# Designing a minibinder against a DUF4783 protein from a Bacteroidales bacterium

The binder covers a surface of β-strands on a DUF4783 domain-containing protein from a Bacteroidales bacterium. Aromatic and methionine side chains lie there among charged residues, including several arginines. The sequence shown may be just one domain of the protein. All structures and outcomes here are computed, and none has been measured.

Target: MKKKVLIGLTLCLLLTPLLAQPSNQITQALSKGDINTLSQFLGDEVALTINKESKELSKKDTTEELVAFFSKNKVISFEMKHQGDRNGSAYIMGELTTSNGAFRVNCFLKKSDKGLYIHRIRIEK

Starting binder: PEELLKEMQDYLFVLKDMEEEIEELIKNLKNPKSIKRARSRIDDYITFRGFFFDFLAKKMEELQ

Structure prediction before any mutation:
Amino acid sequence: MKKKVLIGLTLCLLLTPLLAQPSNQITQALSKGDINTLSQFLGDEVALTINKESKELSKKDTTEELVAFFSKNKVISFEMKHQGDRNGSAYIMGELTTSNGAFRVNCFLKKSDKGLYIHRIRIEK
Amino acid sequence: PEELLKEMQDYLFVLKDMEEEIEELIKNLKNPKSIKRARSRIDDYITFRGFFFDFLAKKMEELQ
């Protein structure tokens, strides 16, 4: 008698993950140094920290800084270590291996009408 | 148990860095823009502590 309700709930859960997979796209972009894809997830204003130097930048200026960073640090791989989501917020934490060594990367996301966007990135040794 | 400790240290390292950044912002409060930046960093810290507690709760559940 209640089994129809359970099946309906399961189907709804299966549909939701397909639309909310920005962490996979961000992780793949990081692993390839794909700034074009990564920039699609940037918010209008981003808090960017690279080796303890923090700046409040536009999407455009953040993209330019990341291009400069990846030009000097050629990406070899990215290993996602942790991720999570909570009502309107998400994070991705991992290790970026580059030609100049490994960096810790932390991306902080918030929800908007258009989906999740990155509002803060930390890249540190 | 050693893997759990390493995973926990990943979170703790980030939390410590966020705390240090907040402390520096508080020392340099000057205008509404700097106050807004400090509030944003505090909000991020609170949210990330929530992620850390979620991780811990999940790990403790797995140990039972």
């Amino acid at each position: 008698m209640k089994k129809k309700v359970l099946i309906g709930l399961t189907l709804c859960l299966l549909l939701t993950p397909l639309l909310a997979q920005p962490s996979n796209q961000i992780t793949q972009a990081l692993s390839k140094g794909d700034i074009n894809t990564l920039s699609q997830f940037l918010g209008d204003e981003v808090a960017l920290t690279i080796n303890k130097e923090s700046k409040e930048l536009s999407k455009k200026d953040t993209t330019e800084e990341l291009v400069a960073f990846f030009s000097k640090n050629k990406v070899i791989s990215f290993e996602m270590k942790h991720q999570g989501d909570r009502n309107g917020s998400a994070y991705i934490m991992g290790e970026l291996t580059t030609s100049n060594g490994a960096f810790r990367v932390n991306c902080f996301l918030k929800k908007s009408d258009k989906g999740l966007y990155i509002h803060r990135i930390r890249i540190e040794k | 148990p050693e893997e759990l400790l390493k995973e926990m240290q990943d979170y703790l390292f980030v939390l410590k860095d966020m705390e240090e950044e907040i402390e520096e912002l508080i020392k340099n409060l000057k205008n509404p823009k700097s106050i807004k930046r400090a509030r944003s960093r505090i909000d991020d810290y609170i949210t990330f502590r929530g992620f850390f507690f979620d991780f811990l709760a999940k790990k403790m559940e797995e140990l039972q």

The 64-residue binder meets this surface with two helices. Helix 1 runs past target H82, Y91, M93 and F108 to R120 and R122, while helix 2 reaches from target E56 to the stretch around R86. Each step mutates the template, meaning the best design so far, and is compared with it.

## 1. E21→Q + F48→W

The prediction for E21→Q + F48→W is a large setback. In the template, E21 on helix 1 forms salt bridges with target R120 and R122, and F48 on helix 2 packs against target Y91, M93 and F108. The variant has no reliable pose. Glutamine removes the charge that pairs with the arginines, and tryptophan may crowd the interface, so either mutation could be responsible. The starting design remains the template.

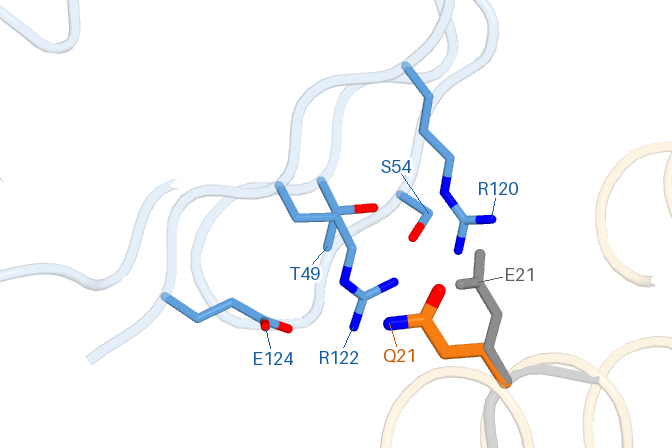
E21→Q laid onto the template's pose near target S54, R120 and R122, with the old side chain gray, the new one orange and target residues blue. These views use one predicted model apiece and draw its polar contacts as dashes; the description keeps to bonds found in a majority of the models.

## 2. V14→L

V14→L is expected to improve binding. Valine at this helix 1 position touches only target M93, whereas leucine also reaches N106 and R122. Two salt bridges appear elsewhere, from binder D17 to target R104 and from binder D43 to target K110. The longer hydrophobic side chain probably fills the space over the strands better, and leucine also suits a helix better than valine does. L14 joins the template.

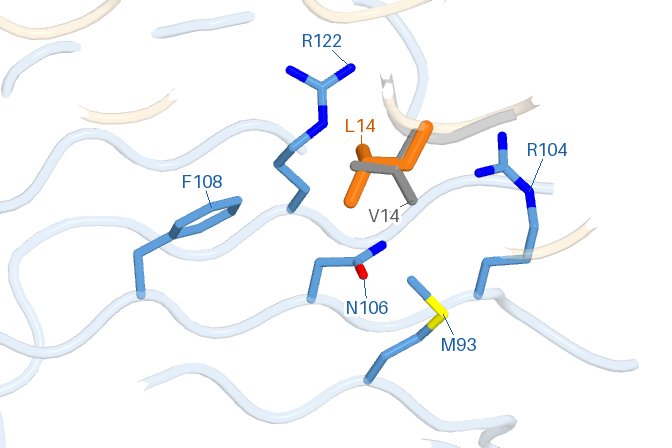
V14→L with target M93, R104, N106, F108 and R122.

## 3. R37→V + F48→M

With R37→V + F48→M, both on helix 2, the modelled binder is likely tighter than the template. V37 still rests against target E56 but gives up arginine's salt bridge to it. M48 keeps only target Y91 of phenylalanine's three partners. Meanwhile, binder Y11 gains contact with target M93, and binder L14 loses target R122.

Losing contacts does not readily explain a gain. Flexible methionine may let the helices settle better, but neither mutation is tested alone. Both are carried forward.

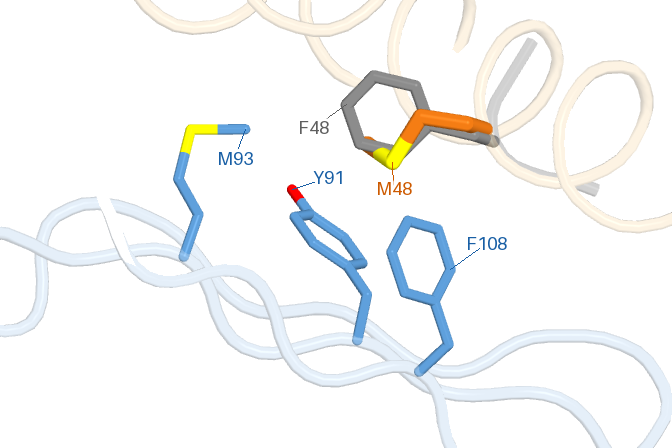
F48→M with target Y91, M93 and F108.

## 4. L14→F

L14→F comes out as a large predicted setback. The ring keeps leucine's contacts with target M93 and N106 and adds R104, V105 and R122. Around it, binder D17 trades its salt bridge with target R104 for one with R122, and binder D44 stops packing against target H119.

Touching more residues is evidently not enough. Taken with step 2, this suggests a site of limited size, which leucine fills better than valine and which a rigid ring overfills. L14 stays.

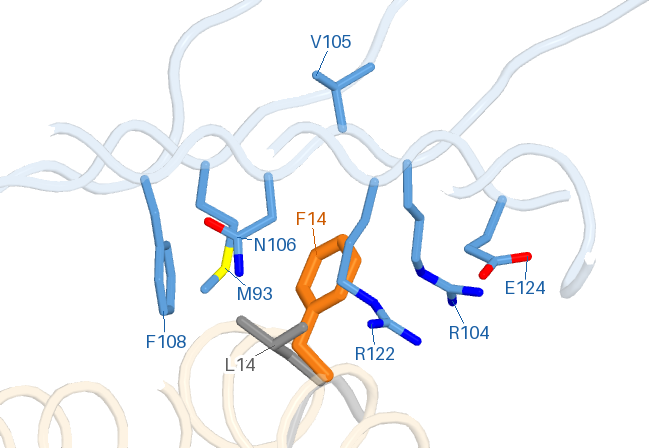
L14→F with target M93, R104, V105, N106, F108 and R122.

## 5. D17→A + D44→L

D17→A + D44→L is expected to leave binding about as it is. On helix 1, alanine loses the salt bridge to target R104, but also removes a negative charge from beside target E124. On helix 2, leucine gives up aspartate's hydrogen bond to target H119 and salt bridge to R120, and packs against F108 and R120.

New nonpolar contact and reduced repulsion may offset the lost polar bonds. Neither aspartate seems indispensable, at least when both are replaced. The template is unchanged.

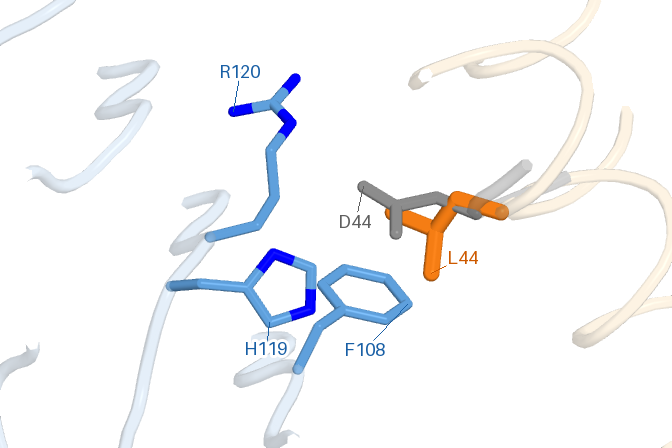
D44→L with target F108, H119 and R120.

## 6. L14→V + F51→W

With L14→V + F51→W, predicted binding is much looser than the template's. Valine keeps target N106 but loses M93. On helix 2, F51 lies across target G84, D85, R86, A90 and Y91. Tryptophan leaves G84 and D85 and picks up S89 and F108.

Target glycine and alanine offer a flat surface that may suit a phenyl ring better than the larger indole. However, this pair also undoes the gain of step 2, so tryptophan's share of the loss is unknown. Neither mutation is kept.

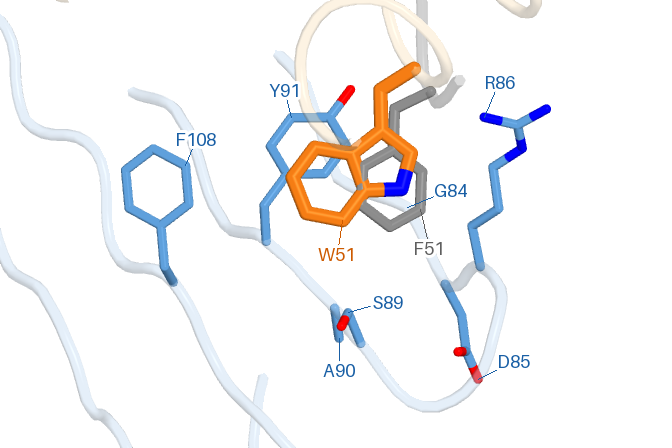
F51→W with target G84, D85, R86, S89, A90, Y91 and F108.

## 7. D54→E

The computed result for D54→E is a neutral change. Both acids at this helix 2 position form a salt bridge with target R86, and the longer glutamate also packs against it. A flexible arginine can probably accommodate either length, and the added contact brings no clear benefit. The template keeps D54.

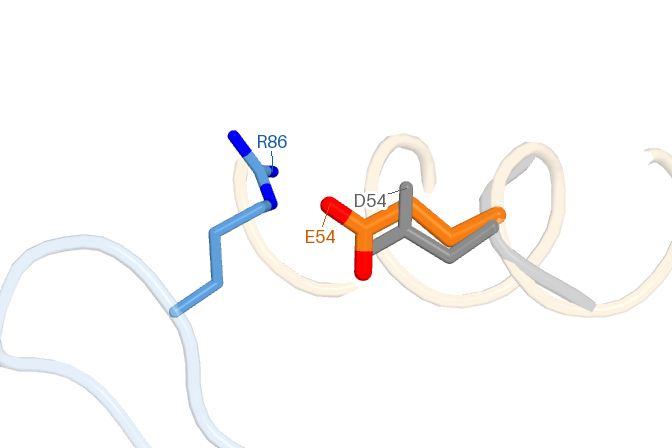
D54→E with target R86.

## 8. D54→T

D54→T is expected to leave binding much the same. Threonine makes no lasting contact with the target, so the salt bridge to target R86 disappears, as does the one between binder D43 and target K110. Together with step 7, this suggests that the R86 pairing contributes little, perhaps because water competes well for charges at the edge of an interface. D54 again stays.

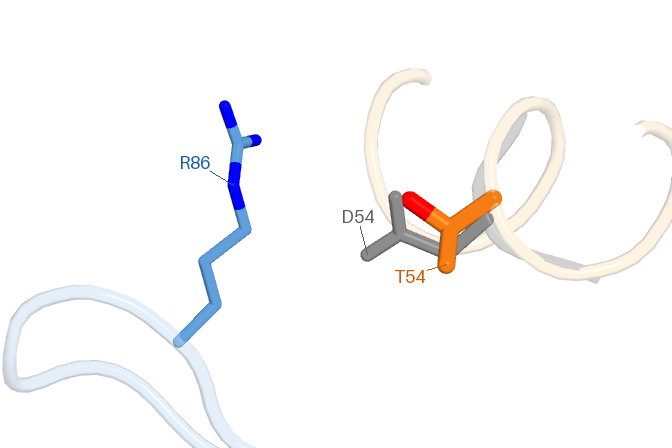
D54→T with target R86.

## 9. F13→I + D17→E

With F13→I + D17→E, both on helix 1, the prediction is for a tighter binder than the template. Position 13 only grazes target R104 with either side chain. Glutamate at 17 keeps the salt bridge to R104 and adds one to target R122, although it still sits near the like charge of target E124.

One extra methylene plausibly lets the carboxylate span both arginines. That is the visible change, but a contribution from isoleucine cannot be excluded. Both mutations enter the template.

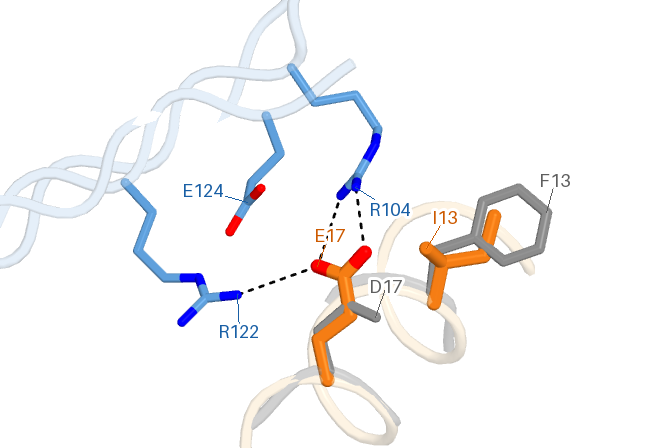
F13→I + D17→E with target R104, R122 and E124.

## 10. E24→K + S40→N

E24→K + S40→N amounts to a neutral change in the prediction. Neither position 24 on helix 1 nor position 40 on helix 2 holds a steady contact with the target, before or after. Binder Y11 loses its contact with target M93 at no evident cost. Even a charge reversal is tolerated here, probably because it lies away from the interface. The template stays as it is.

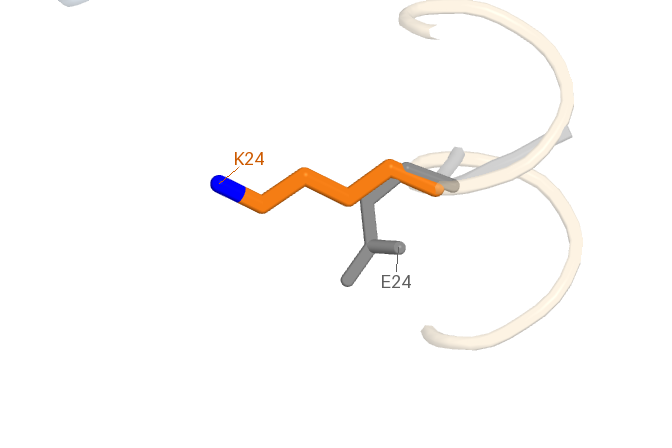
E24→K, with no target residue near enough to draw.

## 11. Y11→Q + G50→I

Y11→Q + G50→I is expected to weaken binding greatly. Y11 on helix 1 packs against target H82, Y91 and M93 and hydrogen bonds to Y91. Glutamine touches M93 and forms hydrogen bonds with target Y91, R104 and N106, but the pose shifts, and binder E7 and D10 both lose target H82. Position 50 on helix 2 only brushes target R86, whether glycine or isoleucine.

The new hydrogen bonds apparently cannot replace the ring's packing, though isoleucine may share the blame. Neither mutation is kept.

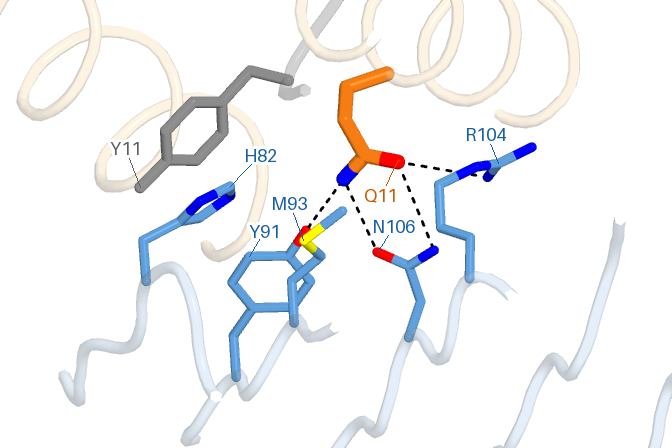
Y11→Q with target H82, Y91, M93, R104 and N106.

## 12. S40→N

With S40→N alone, the modelled binder is likely on par with the template. Neither serine nor asparagine engages the target steadily. This suggests that step 10 was two mutations of little effect, rather than a gain cancelling a loss. S40 stays.

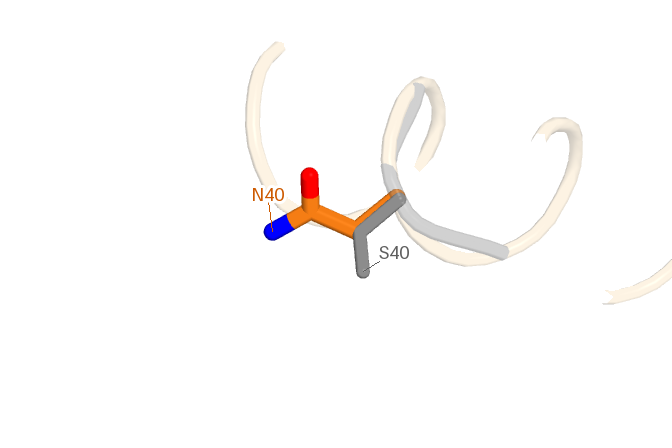
S40→N, with no target residue near enough to draw.

## 13. E7→R + Y11→N

The forecast for E7→R + Y11→N is a large setback. Arginine at position 7 on helix 1 keeps the packing against target H82 and adds a hydrogen bond to it. Asparagine hardly reaches target H82 and Y91, and loses tyrosine's hydrogen bond and its contact with M93. Binder F51 also loses target S89.

As in step 11, replacing the ring with a smaller polar group is the likelier cause, although arginine's effect is not isolated. The template keeps E7 and Y11.

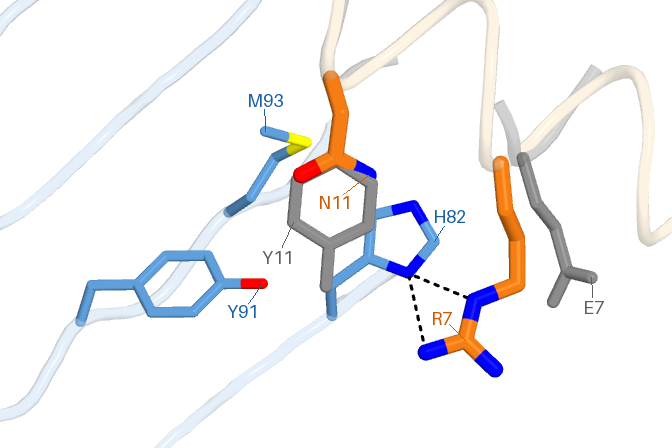
E7→R + Y11→N with target H82, Y91 and M93.

## 14. D44→E + F55→H

D44→E + F55→H, both on helix 2, is expected to weaken binding. Glutamate retains the packing and salt bridge with target R120 but loses F108 and H119, including the hydrogen bond. Position 55 is barely in touch with target H82 in either form. Elsewhere, binder E17 loses target R122, binder M18 loses target F108, and binder D43 loses target K110.

Leucine at 44 lost the same hydrogen bond in step 5 without an overall penalty, but it kept F108. Fit against that ring may therefore matter more than charge, though both results involve a second mutation. The template is retained.

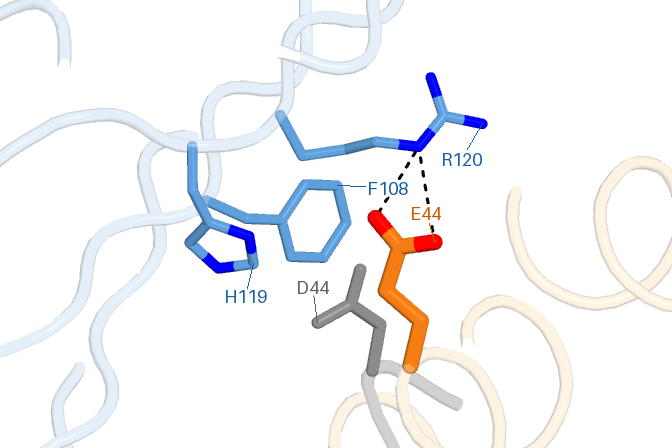
D44→E with target F108, H119 and R120.

## 15. E21→F + M48→L

With E21→F + M48→L, the binder is predicted to be far looser than the template, and no dependable pose emerges. Template E21 hydrogen bonds to target S54 and pairs with R120 and R122, and phenylalanine can supply neither kind of bond. Leucine is a milder change from M48, which rests on target Y91. Losing the acid is the more plausible cause, but, as in step 1, position 48 changes too. Neither mutation is kept.

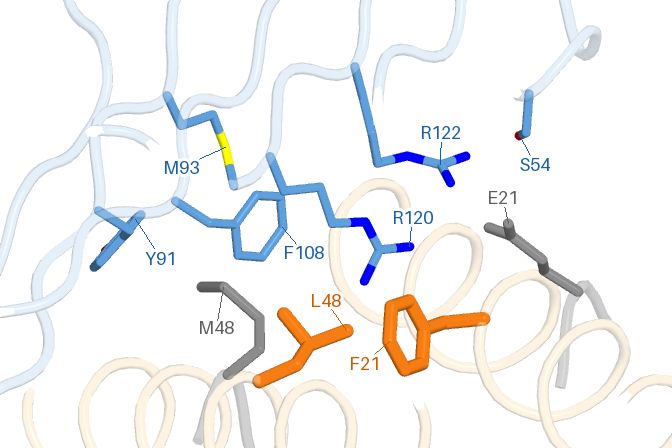
E21→F + M48→L laid onto the template's pose, with target S54, Y91, M93, F108, R120 and R122.

## 16. Y11→D + E21→K

Y11→D + E21→K registers as a large predicted setback, again without a trustworthy pose. Aspartate substitutes a short, charged group for the ring that covers target H82, Y91 and M93. Lysine brings a positive charge to the position that pairs with target R120 and R122. Either could disrupt the interface, and the template is unchanged.

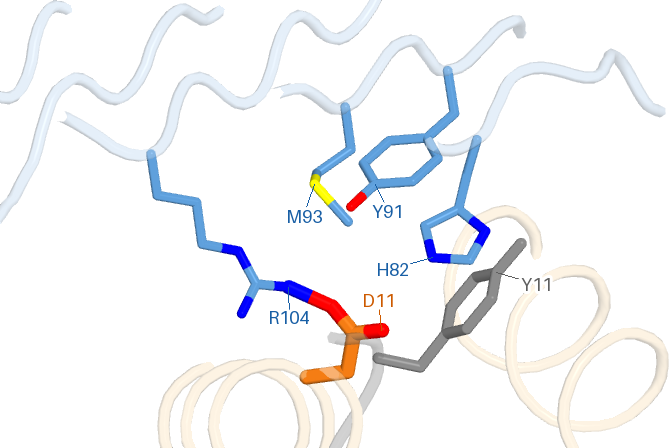
Y11→D with target H82, Y91, M93 and R104.

## The best design

The best design is the one from step 9, carrying F13→I + V14→L + D17→E + R37→V + F48→M. It is predicted to bind far better than the starting design, and its interface is modelled with confidence.

Final binder: PEELLKEMQDYLILLKEMEEEIEELIKNLKNPKSIKVARSRIDDYITMRGFFFDFLAKKMEELQ

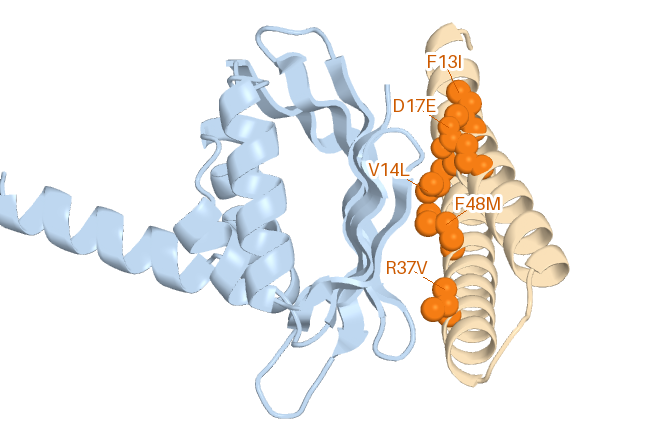
The whole final complex, with the target pale blue, the binder pale orange and side chains that differ from the start as orange spheres.

## What this target wants

The predictions favor a closely fitted hydrophobic core. Binder Y11 covers target H82, Y91 and M93, L14 sits on target M93 and N106, and F51 lies along the target's G84 to Y91 stretch. Binder M18 on target F108 and M48 on target Y91 complete it. The clearest preference is for a medium aliphatic side chain at 14, where leucine beats both valine and phenylalanine.

Beside the core, the predictions favor acids facing the target's arginines: binder E21 for R120 and R122, and E17 for R104 and R122. Binder D44 fits against target F108, H119 and R120, though leucine may serve there too. Binder positions 24, 40 and 54 tolerate the substitutions tried.

The predictions argue against removing the ring at binder position 11 or the acid at 21, and more tentatively against tryptophan at 48 or 51 and glutamate at 44. All of these cautions come from paired mutations. Those for 11 and 21 are the firmest, because every replacement tried at either position accompanies a large predicted loss.